Mutations in a minibinder against a MarR family regulator

The binder covers a patch formed by a helix, the short strand before it and neighbouring loops on a MarR family DNA-binding transcriptional regulator from Oscillospiraceae. It has 77 residues and meets this surface with four strands. Structures and outcomes alike are computed rather than measured, so every statement about binding is a prediction drawn from a modelled interface.

Target sequence: MELNDCINFELNSVQNAVFNYFKGKLSPYDVTPIQYALLKCLWTEDMQTPTQLAQTLHLDTSSITGILARLEKKELIERIYNQQDRRSIHVHLLESGVALQKPIEDAIMEANKEIITGIDPEDYKFFRSQLKIIEANAKSK

Starting binder: SMSERLQEIFEEEYEKLKKFAAENGAKIEAWEAQARSDGETIPIKVVKIVFPNGDIIIVVFKPEGDHLRITVYIFEN

Co-folded model of the target and the binder:
Amino acid sequence: MELNDCINFELNSVQNAVFNYFKGKLSPYDVTPIQYALLKCLWTEDMQTPTQLAQTLHLDTSSITGILARLEKKELIERIYNQQDRRSIHVHLLESGVALQKPIEDAIMEANKEIITGIDPEDYKFFRSQLKIIEANAKSK
Amino acid sequence: SMSERLQEIFEEEYEKLKKFAAENGAKIEAWEAQARSDGETIPIKVVKIVFPNGDIIIVVFKPEGDHLRITVYIFEN
Repeated sequence: MELNDCINFELNSVQNAVFNYFKGKLSPYDVTPIQYALLKCLWTEDMQTPTQLAQTLHLDTSSITGILARLEKKELIERIYNQQDRRSIHVHLLESGVALQKPIEDAIMEANKEIITGIDPEDYKFFRSQLKIIEANAKSK
Repeated sequence: SMSERLQEIFEEEYEKLKKFAAENGAKIEAWEAQARSDGETIPIKVVKIVFPNGDIIIVVFKPEGDHLRITVYIFEN
């Protein structure tokens, strides 16, 4: 078996290329892919807790805290202490974070279209269904 | 929504930004978004200017009383 015939190596090679491509699309706005994912959560529903964000993003508490600190330093979000529940913190989009939604979502939408250039839409749909089967098979072990 | 007076002020400033973009060969677009401020949801105007060298300027117009607060975010490439 050649190395390129190993599905693990092939998927990792594709993932690395795609990840770097999307990272390049986000870099003009000084946002990393994981920061985009967190902002996307807030663009969907502002004022979420770190626990809610961690659950949605499948991240542990320490990881989510680090991402929030960086976004706060970039002045894209702030953390708000809840007066009624002093133990809870809510994450709030600042106006800069709101302003970046359209530019970043437009860039991501175009990136998704560009990355499948040359693939027939029905072939792409079939490809996606096969990826789901591969994922399910891997998880069943 | 933004008052008629503040909307007129925005339109005047946006015309200046369009001239600035044209003079620099830059692309410009504008849209409205909703921002949360002090427990309220308020409309803001956002302008994006993209220069040929890849630099990006984001300008945010936020109502504050009878004035517009203008904040500029610069992204250099």

The target helix offers nonpolar Val98, Ala99, Leu100 and Pro103 among charged Glu95, Lys102 and Asp106. Target His92 lies on the strand, and Tyr29 and Asp30 on an adjacent loop. Every mutation is made in the binder, and each mutant is built from and compared with the incumbent, the best design so far.

1. Gln34 to Ile, Ile44 to Met and Phe75 to Lys. Gln34 grazes target Val98, Ile44 rests against it, and Phe75 on strand 4 lies against target Tyr29, Asp30 and Leu100. Predicted affinity is lower, and no reliable pose emerges. Replacing a packed ring with a charge is a plausible cost, but the three effects cannot be separated.

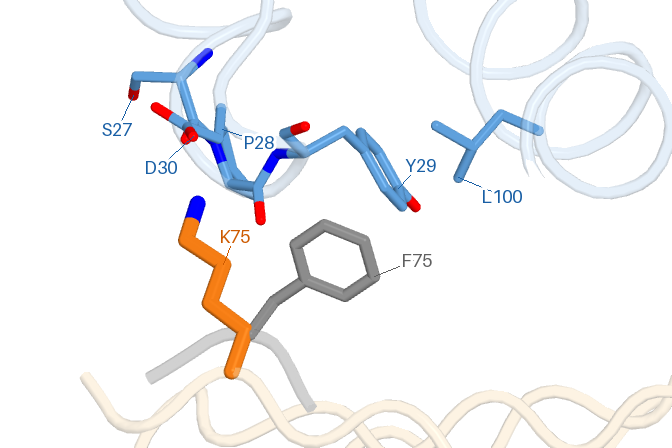
Phe75 to Lys overlaid on the earlier pose near target Tyr29, Asp30 and Leu100, with the old side chain gray, the new one orange and target residues blue. Dashes in these pictures mark polar contacts in a single prediction; the text follows the consensus of the predictions, so the two can differ.

2. Trp31 to Tyr, Val46 to Glu and Lys48 to Ile. All face the target helix: Trp31 covers Lys102 and Pro103, Val46 meets Ala99, and Lys48 meets Pro103. The mutant has lower predicted affinity and cannot be placed with confidence. Burying a carboxylate against alanine may contribute.

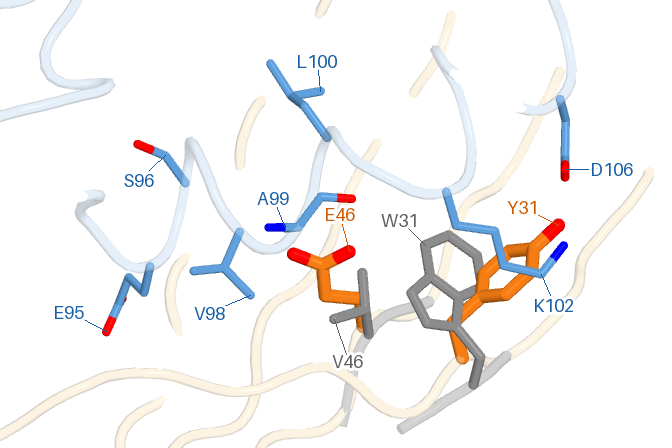
Val46 to Glu and Trp31 to Tyr overlaid on the earlier pose, near target Val98, Ala99 and Lys102.

3. Val46 to Met changes only the strand 2 residue that sits on target Ala99. Predicted affinity falls. The pose is uncertain, but a long side chain may fit poorly where compact valine already reaches the helix.

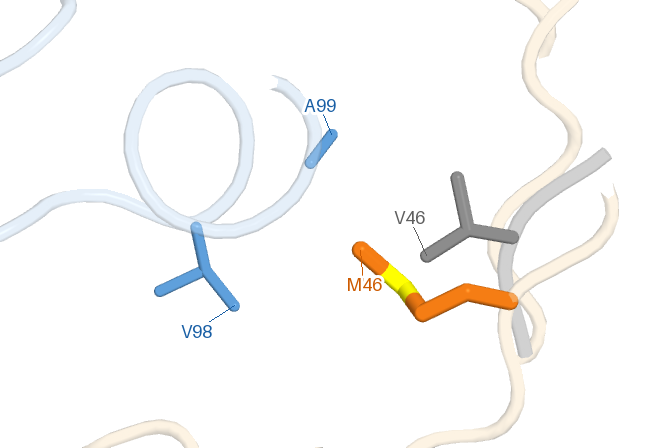
Val46 to Met beside target Val98 and Ala99.

4. Asn77 to Ile alters the binder's last residue, which has no steady contact with the target. Predicted affinity is lower. There is no dependable pose, and the contacts do not explain the loss.

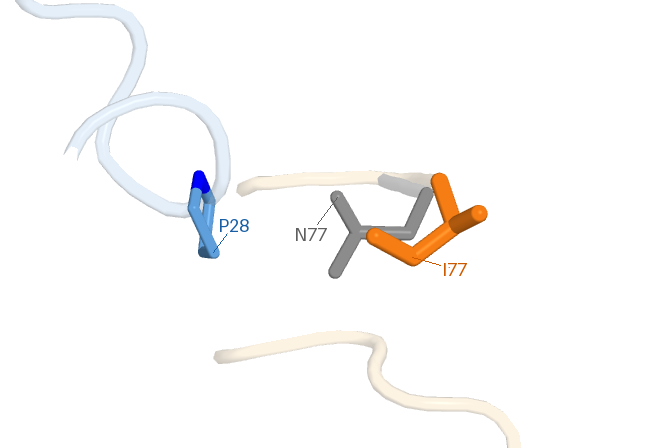
Asn77 to Ile near target Pro28.

5. Phe75 to Leu replaces the ring lying against target Tyr29, Asp30 and Leu100. This lowers predicted affinity and leaves the pose unresolved. Leucine is also nonpolar, so the size or flat face of the ring probably matters.

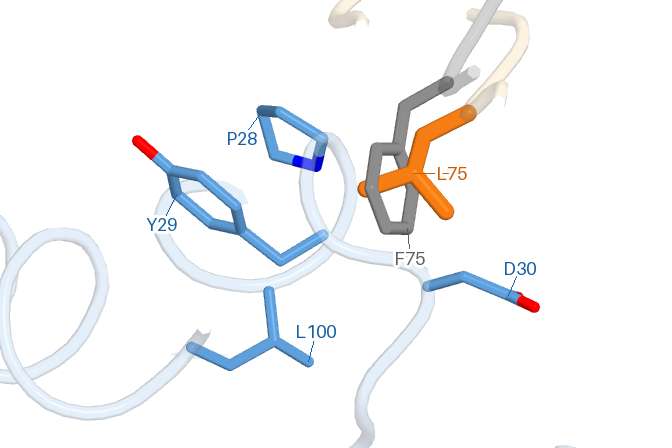
Phe75 to Leu with target Pro28, Tyr29, Asp30 and Leu100.

6. Glu29 to Asp shortens a strand 1 acid that forms a salt bridge with target Lys102 and lies near the like charge of target Asp106. Predicted affinity is about the same, and the starting design remains the incumbent. Without a reliable pose, the fate of the bridge is unknown. Attraction and repulsion may roughly cancel here.

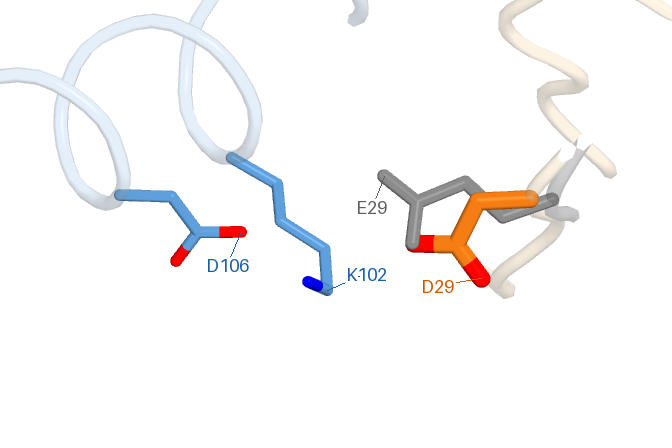
Glu29 to Asp near target Lys102 and Asp106.

7. Trp31 to Tyr, Ile56 to Leu and Ile58 to Thr. Trp31 covers target Lys102 and Pro103. On strand 3, Ile56 meets target Tyr29, while Ile58 skims target Ala99, Leu100 and Pro103. Predicted affinity drops, with no trustworthy placement. A smaller ring and a polar threonine may thin the nonpolar face, though no mutation is isolated.

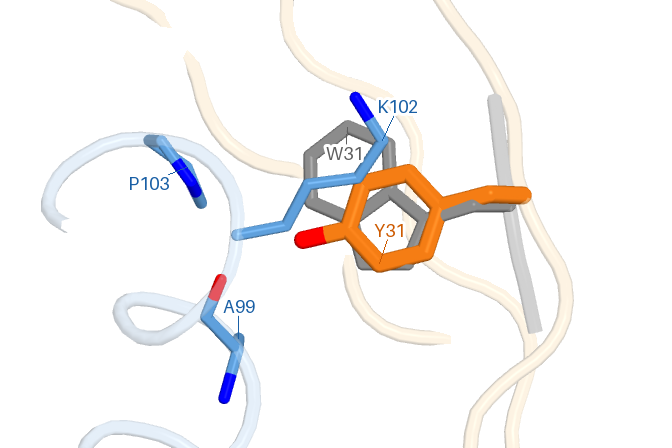
Trp31 to Tyr overlaid on the earlier pose, with target Ala99, Lys102 and Pro103.

8. Ala35 to Phe, Lys48 to Ile and Arg69 to Lys. Ala35 on strand 1 only just reaches target Val98, Lys48 rests on target Pro103, and Arg69 on strand 4 has no steady target partner. Predicted affinity is far higher, and all three mutations pass into the new incumbent. Phe35 lies against target Leu94 and Glu95, Ile48 keeps the proline contact, and Lys69 stays unengaged. The added ring surface is the likeliest cause, although it is not tested alone.

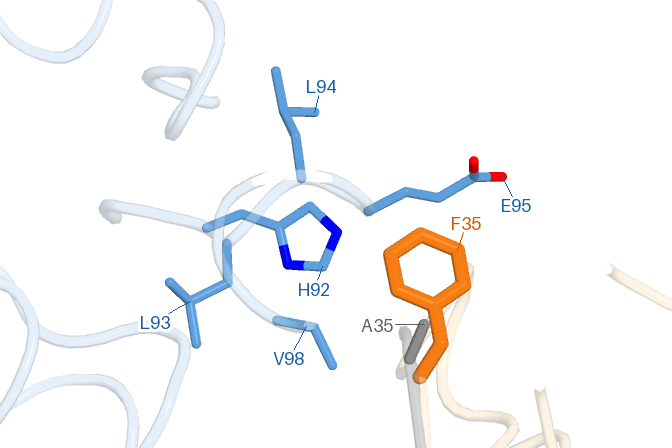
Ala35 to Phe with target His92, Leu94, Glu95 and Val98.

9. Val46 to Ile adds one carbon to the side chain facing target Ala99. Predicted affinity is far lower. Ile46 still meets that alanine, and binder Trp31 now touches it too, so no lost contact explains the result. As with methionine, the extra bulk may keep the sheet from seating well.

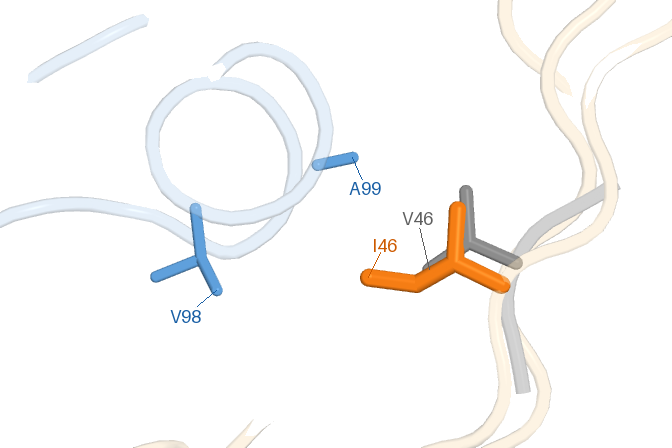
Val46 to Ile beside target Val98 and Ala99.

10. Phe75 to Arg replaces a ring that, in this incumbent, contacts target Tyr29 and Leu100. Predicted affinity falls steeply. Arg75 forms a salt bridge with target Asp30 but gives up both ring contacts, while binder Ile58 picks up target Leu100. An ion pair seems a poor substitute for aromatic packing here.

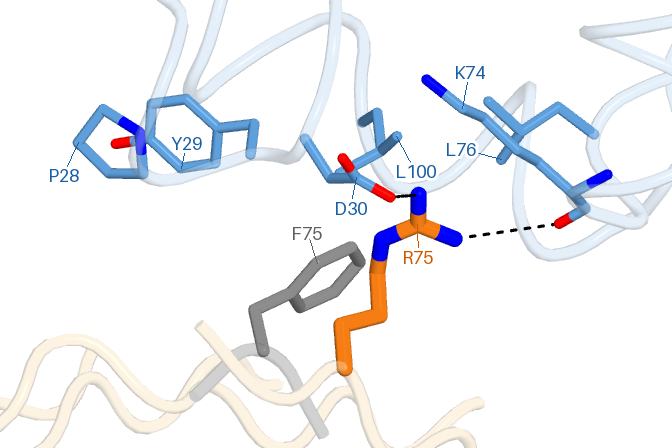
Phe75 to Arg among target Tyr29, Asp30, Lys74 and Leu100.

11. Glu29 to Asp, Val60 to Leu and Phe75 to Val. Glu29 pairs with target Lys102, Val60 on strand 3 brushes target Glu95 and Ala99, and Phe75 meets target Tyr29 and Leu100. The result is much lower predicted affinity and an uncertain pose. Asp29 was neutral earlier and leucine at 75 was costly, which points to the lost ring, though Leu60 may contribute.

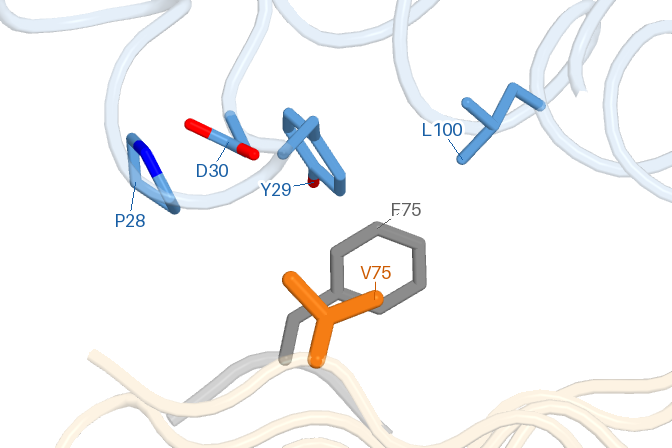
Phe75 to Val with target Tyr29, Asp30 and Leu100.

12. Ile48 to Lys restores the starting residue at a strand 2 position touching target Pro103. Predicted affinity rises, and this mutant becomes the incumbent. Lys48 keeps the same contact, so the reason is unclear; perhaps its carbon chain packs while its charged tip suits the solvent. The gain in mutant 8 thus probably comes despite Ile48.

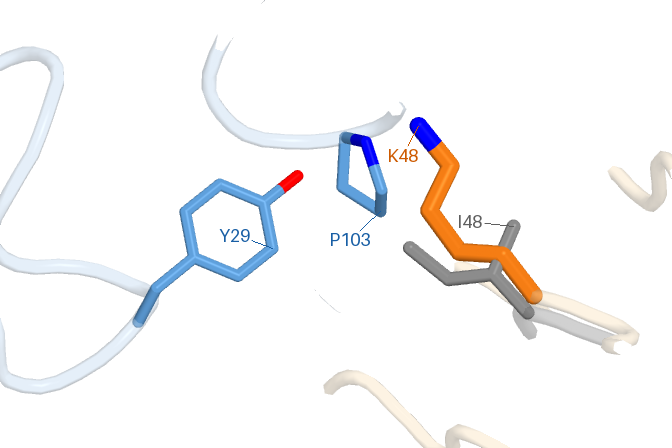
Ile48 to Lys with target Tyr29 and Pro103.

13. Gln34 to Lys puts a charge on a strand 1 residue that grazes target Val98. Predicted affinity is lower. Lys34 makes the same glancing contact, and binder Tyr73 gains packing against target Glu95. Neither observation accounts for the decline.

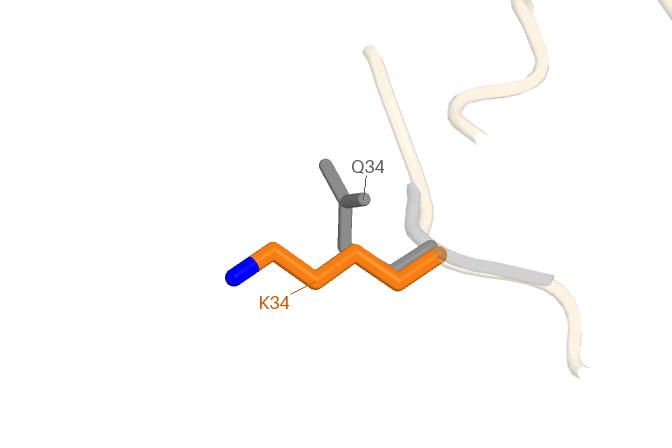
Gln34 to Lys, with no target residue close enough to be drawn.

14. Arg36 to Met, Ile56 to Asn and Ile58 to Leu. Arg36 lies along target Met47 and His92, with a backbone hydrogen bond to the latter. Ile56 meets target Tyr29, and Ile58 skims target Ala99 and Pro103. Predicted affinity is far lower. Met36 keeps only the backbone bond, and Asn56 scarcely reaches target Pro28 and Tyr29. Leu58 settles against target Ala99 and Leu100, but the packing lost at the other two sites may outweigh this.

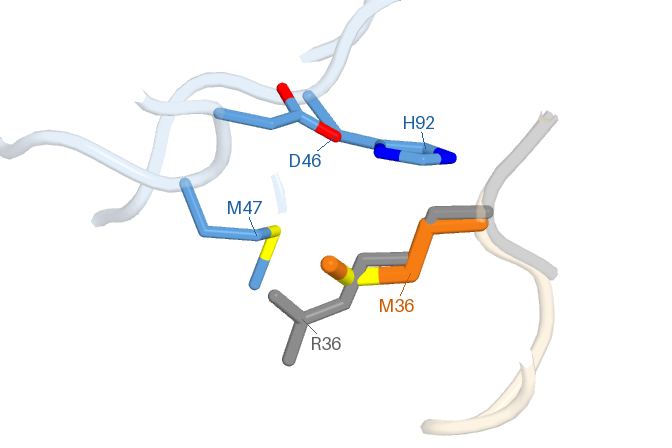
Arg36 to Met near target Asp46, Met47 and His92.

15. Gln34 to Arg, Phe35 to His and Val60 to Asn. Gln34 grazes target Val98, Phe35 covers target Leu94 and Glu95, and Val60 also rests on that glutamate. Predicted affinity drops sharply. Arg34 stays marginal. His35 hydrogen bonds to the backbone of target Leu93 and contacts target Glu95 and Val98, while Asn60 bonds to the glutamate's backbone. Binder Glu64 now sits near that same acid, and binder Arg36 loses its packing against target His92. The new hydrogen bonds may not repay the cost of stripping water from polar groups.

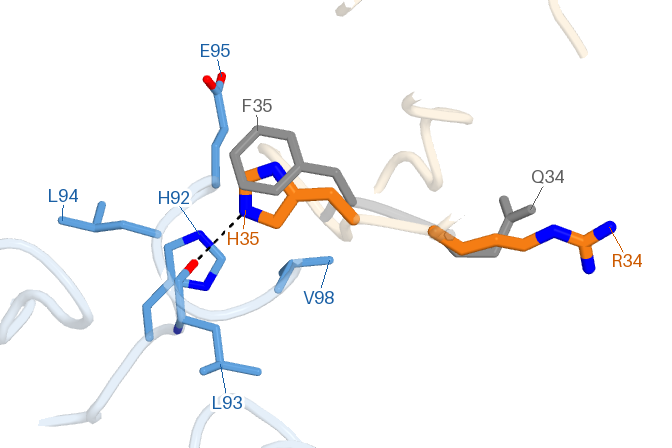
Phe35 to His and Gln34 to Arg with target Leu93, Leu94, Glu95 and Val98.

16. Ile44 to Met lengthens a strand 2 residue that now only brushes target Val98. Predicted affinity is essentially unchanged, so Ile44 stays. Met44 lies against target Glu95 and Val98, while binder Arg36 loses packing with target His92. The gain and loss may offset each other.

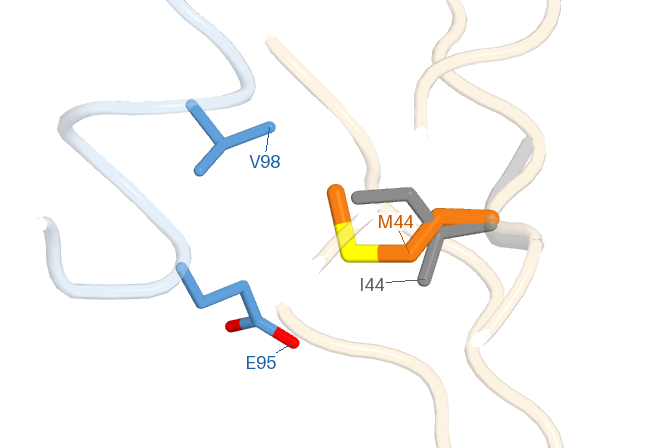
Ile44 to Met beside target Glu95 and Val98.

17. Trp31 to Asp, Ile56 to Met and Ile58 to Asp. Trp31 covers target Lys102 and Pro103, Ile56 meets target Tyr29, and Ile58 lightly touches the helix. The mutant has far lower predicted affinity and adopts a different pose. Asp31 forms a salt bridge with target Arg79 and touches target Ile89, Met56 meets target Arg86, and Asp58 hydrogen bonds to target Tyr81 and Ser88. Two acids probably make this face unsuitable for the original, largely nonpolar patch.

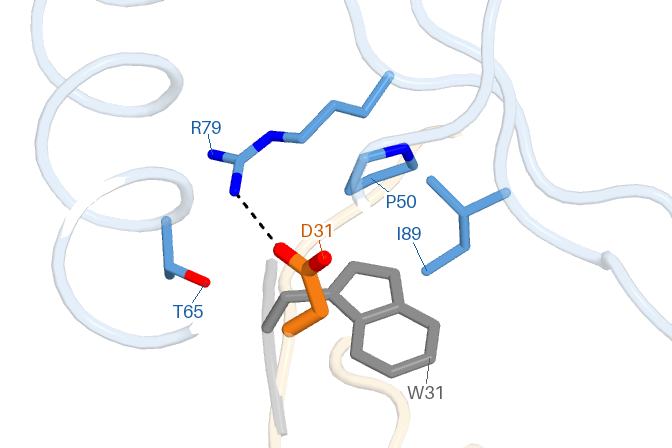
Trp31 to Asp, with the old binder laid onto the new pose near target Pro50, Thr65, Arg79 and Ile89.

18. Phe75 to Ile puts a branched aliphatic side chain in place of the ring touching target Tyr29 and Leu100. Predicted affinity is much lower. Ile75 keeps only the tyrosine contact. Binder Ile56 gains target Pro28, but binder Arg36 and Lys48 lose packing with target His92 and Pro103, respectively. Isoleucine seems too short to span loop and helix as phenylalanine does.

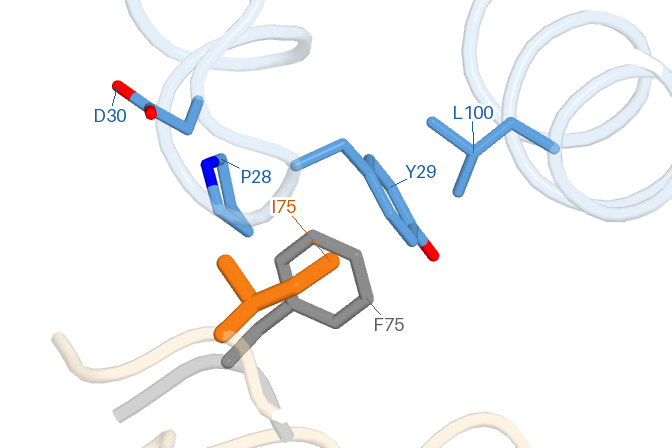
Phe75 to Ile with target Pro28, Tyr29, Asp30 and Leu100.

19. Tyr73 to Leu replaces a strand 4 residue that hydrogen bonds to target Glu95 and rests on target Ser96. Predicted affinity is higher, making this the incumbent. Leu73 contacts target Ser96 and Leu100. Elsewhere on the binder, Phe35 gains target His92, Ile44 closes on target Val98, and Lys69 forms a salt bridge with target Glu95. Binder Glu29 loses its bridge, and Arg36 and Lys48 lose packing with target His92 and Pro103. The smaller side chain may let the sheet settle more favorably on the helix.

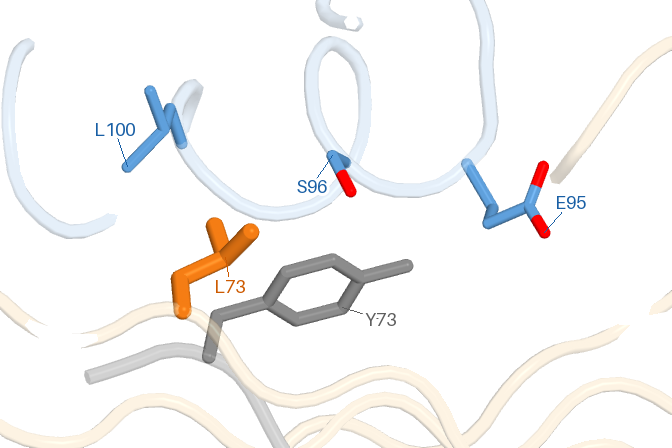
Tyr73 to Leu with target Glu95, Ser96 and Leu100.

Mutant 19 is the best design overall, with far higher predicted affinity than the start. It carries Ala35 to Phe, Arg69 to Lys and Tyr73 to Leu.

Final binder: SMSERLQEIFEEEYEKLKKFAAENGAKIEAWEAQFRSDGETIPIKVVKIVFPNGDIIIVVFKPEGDHLKITVLIFEN

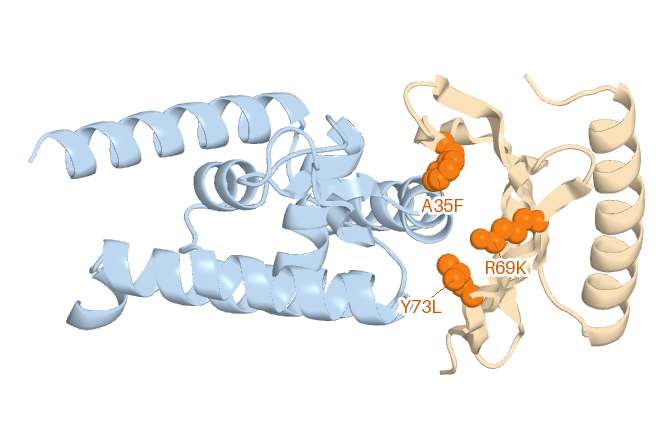
The final complex, with the target pale blue, the binder pale orange and side chains that differ from the start as orange spheres.

Against this target, the predictions favor a closely fitted nonpolar sheet bordered by aromatic rings. Binder Phe75 spans target Tyr29, Asp30 and Leu100, and every mutant that replaces it fares worse. Binder Phe35 covers target His92, Leu94 and Glu95, and binder Trp31 covers target Lys102 and Pro103, although the evidence for these two rings comes only from combined mutations.

Between the rings, the predictions favor aliphatic residues of the right size: valine at 46 over target Ala99, and leucine at 73 against target Ser96 and Leu100. Binder Ile56 and Val60 add packing, and position 44 accepts isoleucine or methionine. Among the binder's polar contacts, Lys62 and Lys69 pair with target Glu95, and Arg36 keeps a backbone hydrogen bond to target His92. Lysine is preferred to isoleucine at 48, and glutamine to lysine at 34.

The predictions disfavor extra bulk at 46, aliphatic or charged replacements at 75 and, less certainly, acids or other polar groups within the nonpolar face, even when they form new hydrogen bonds or salt bridges.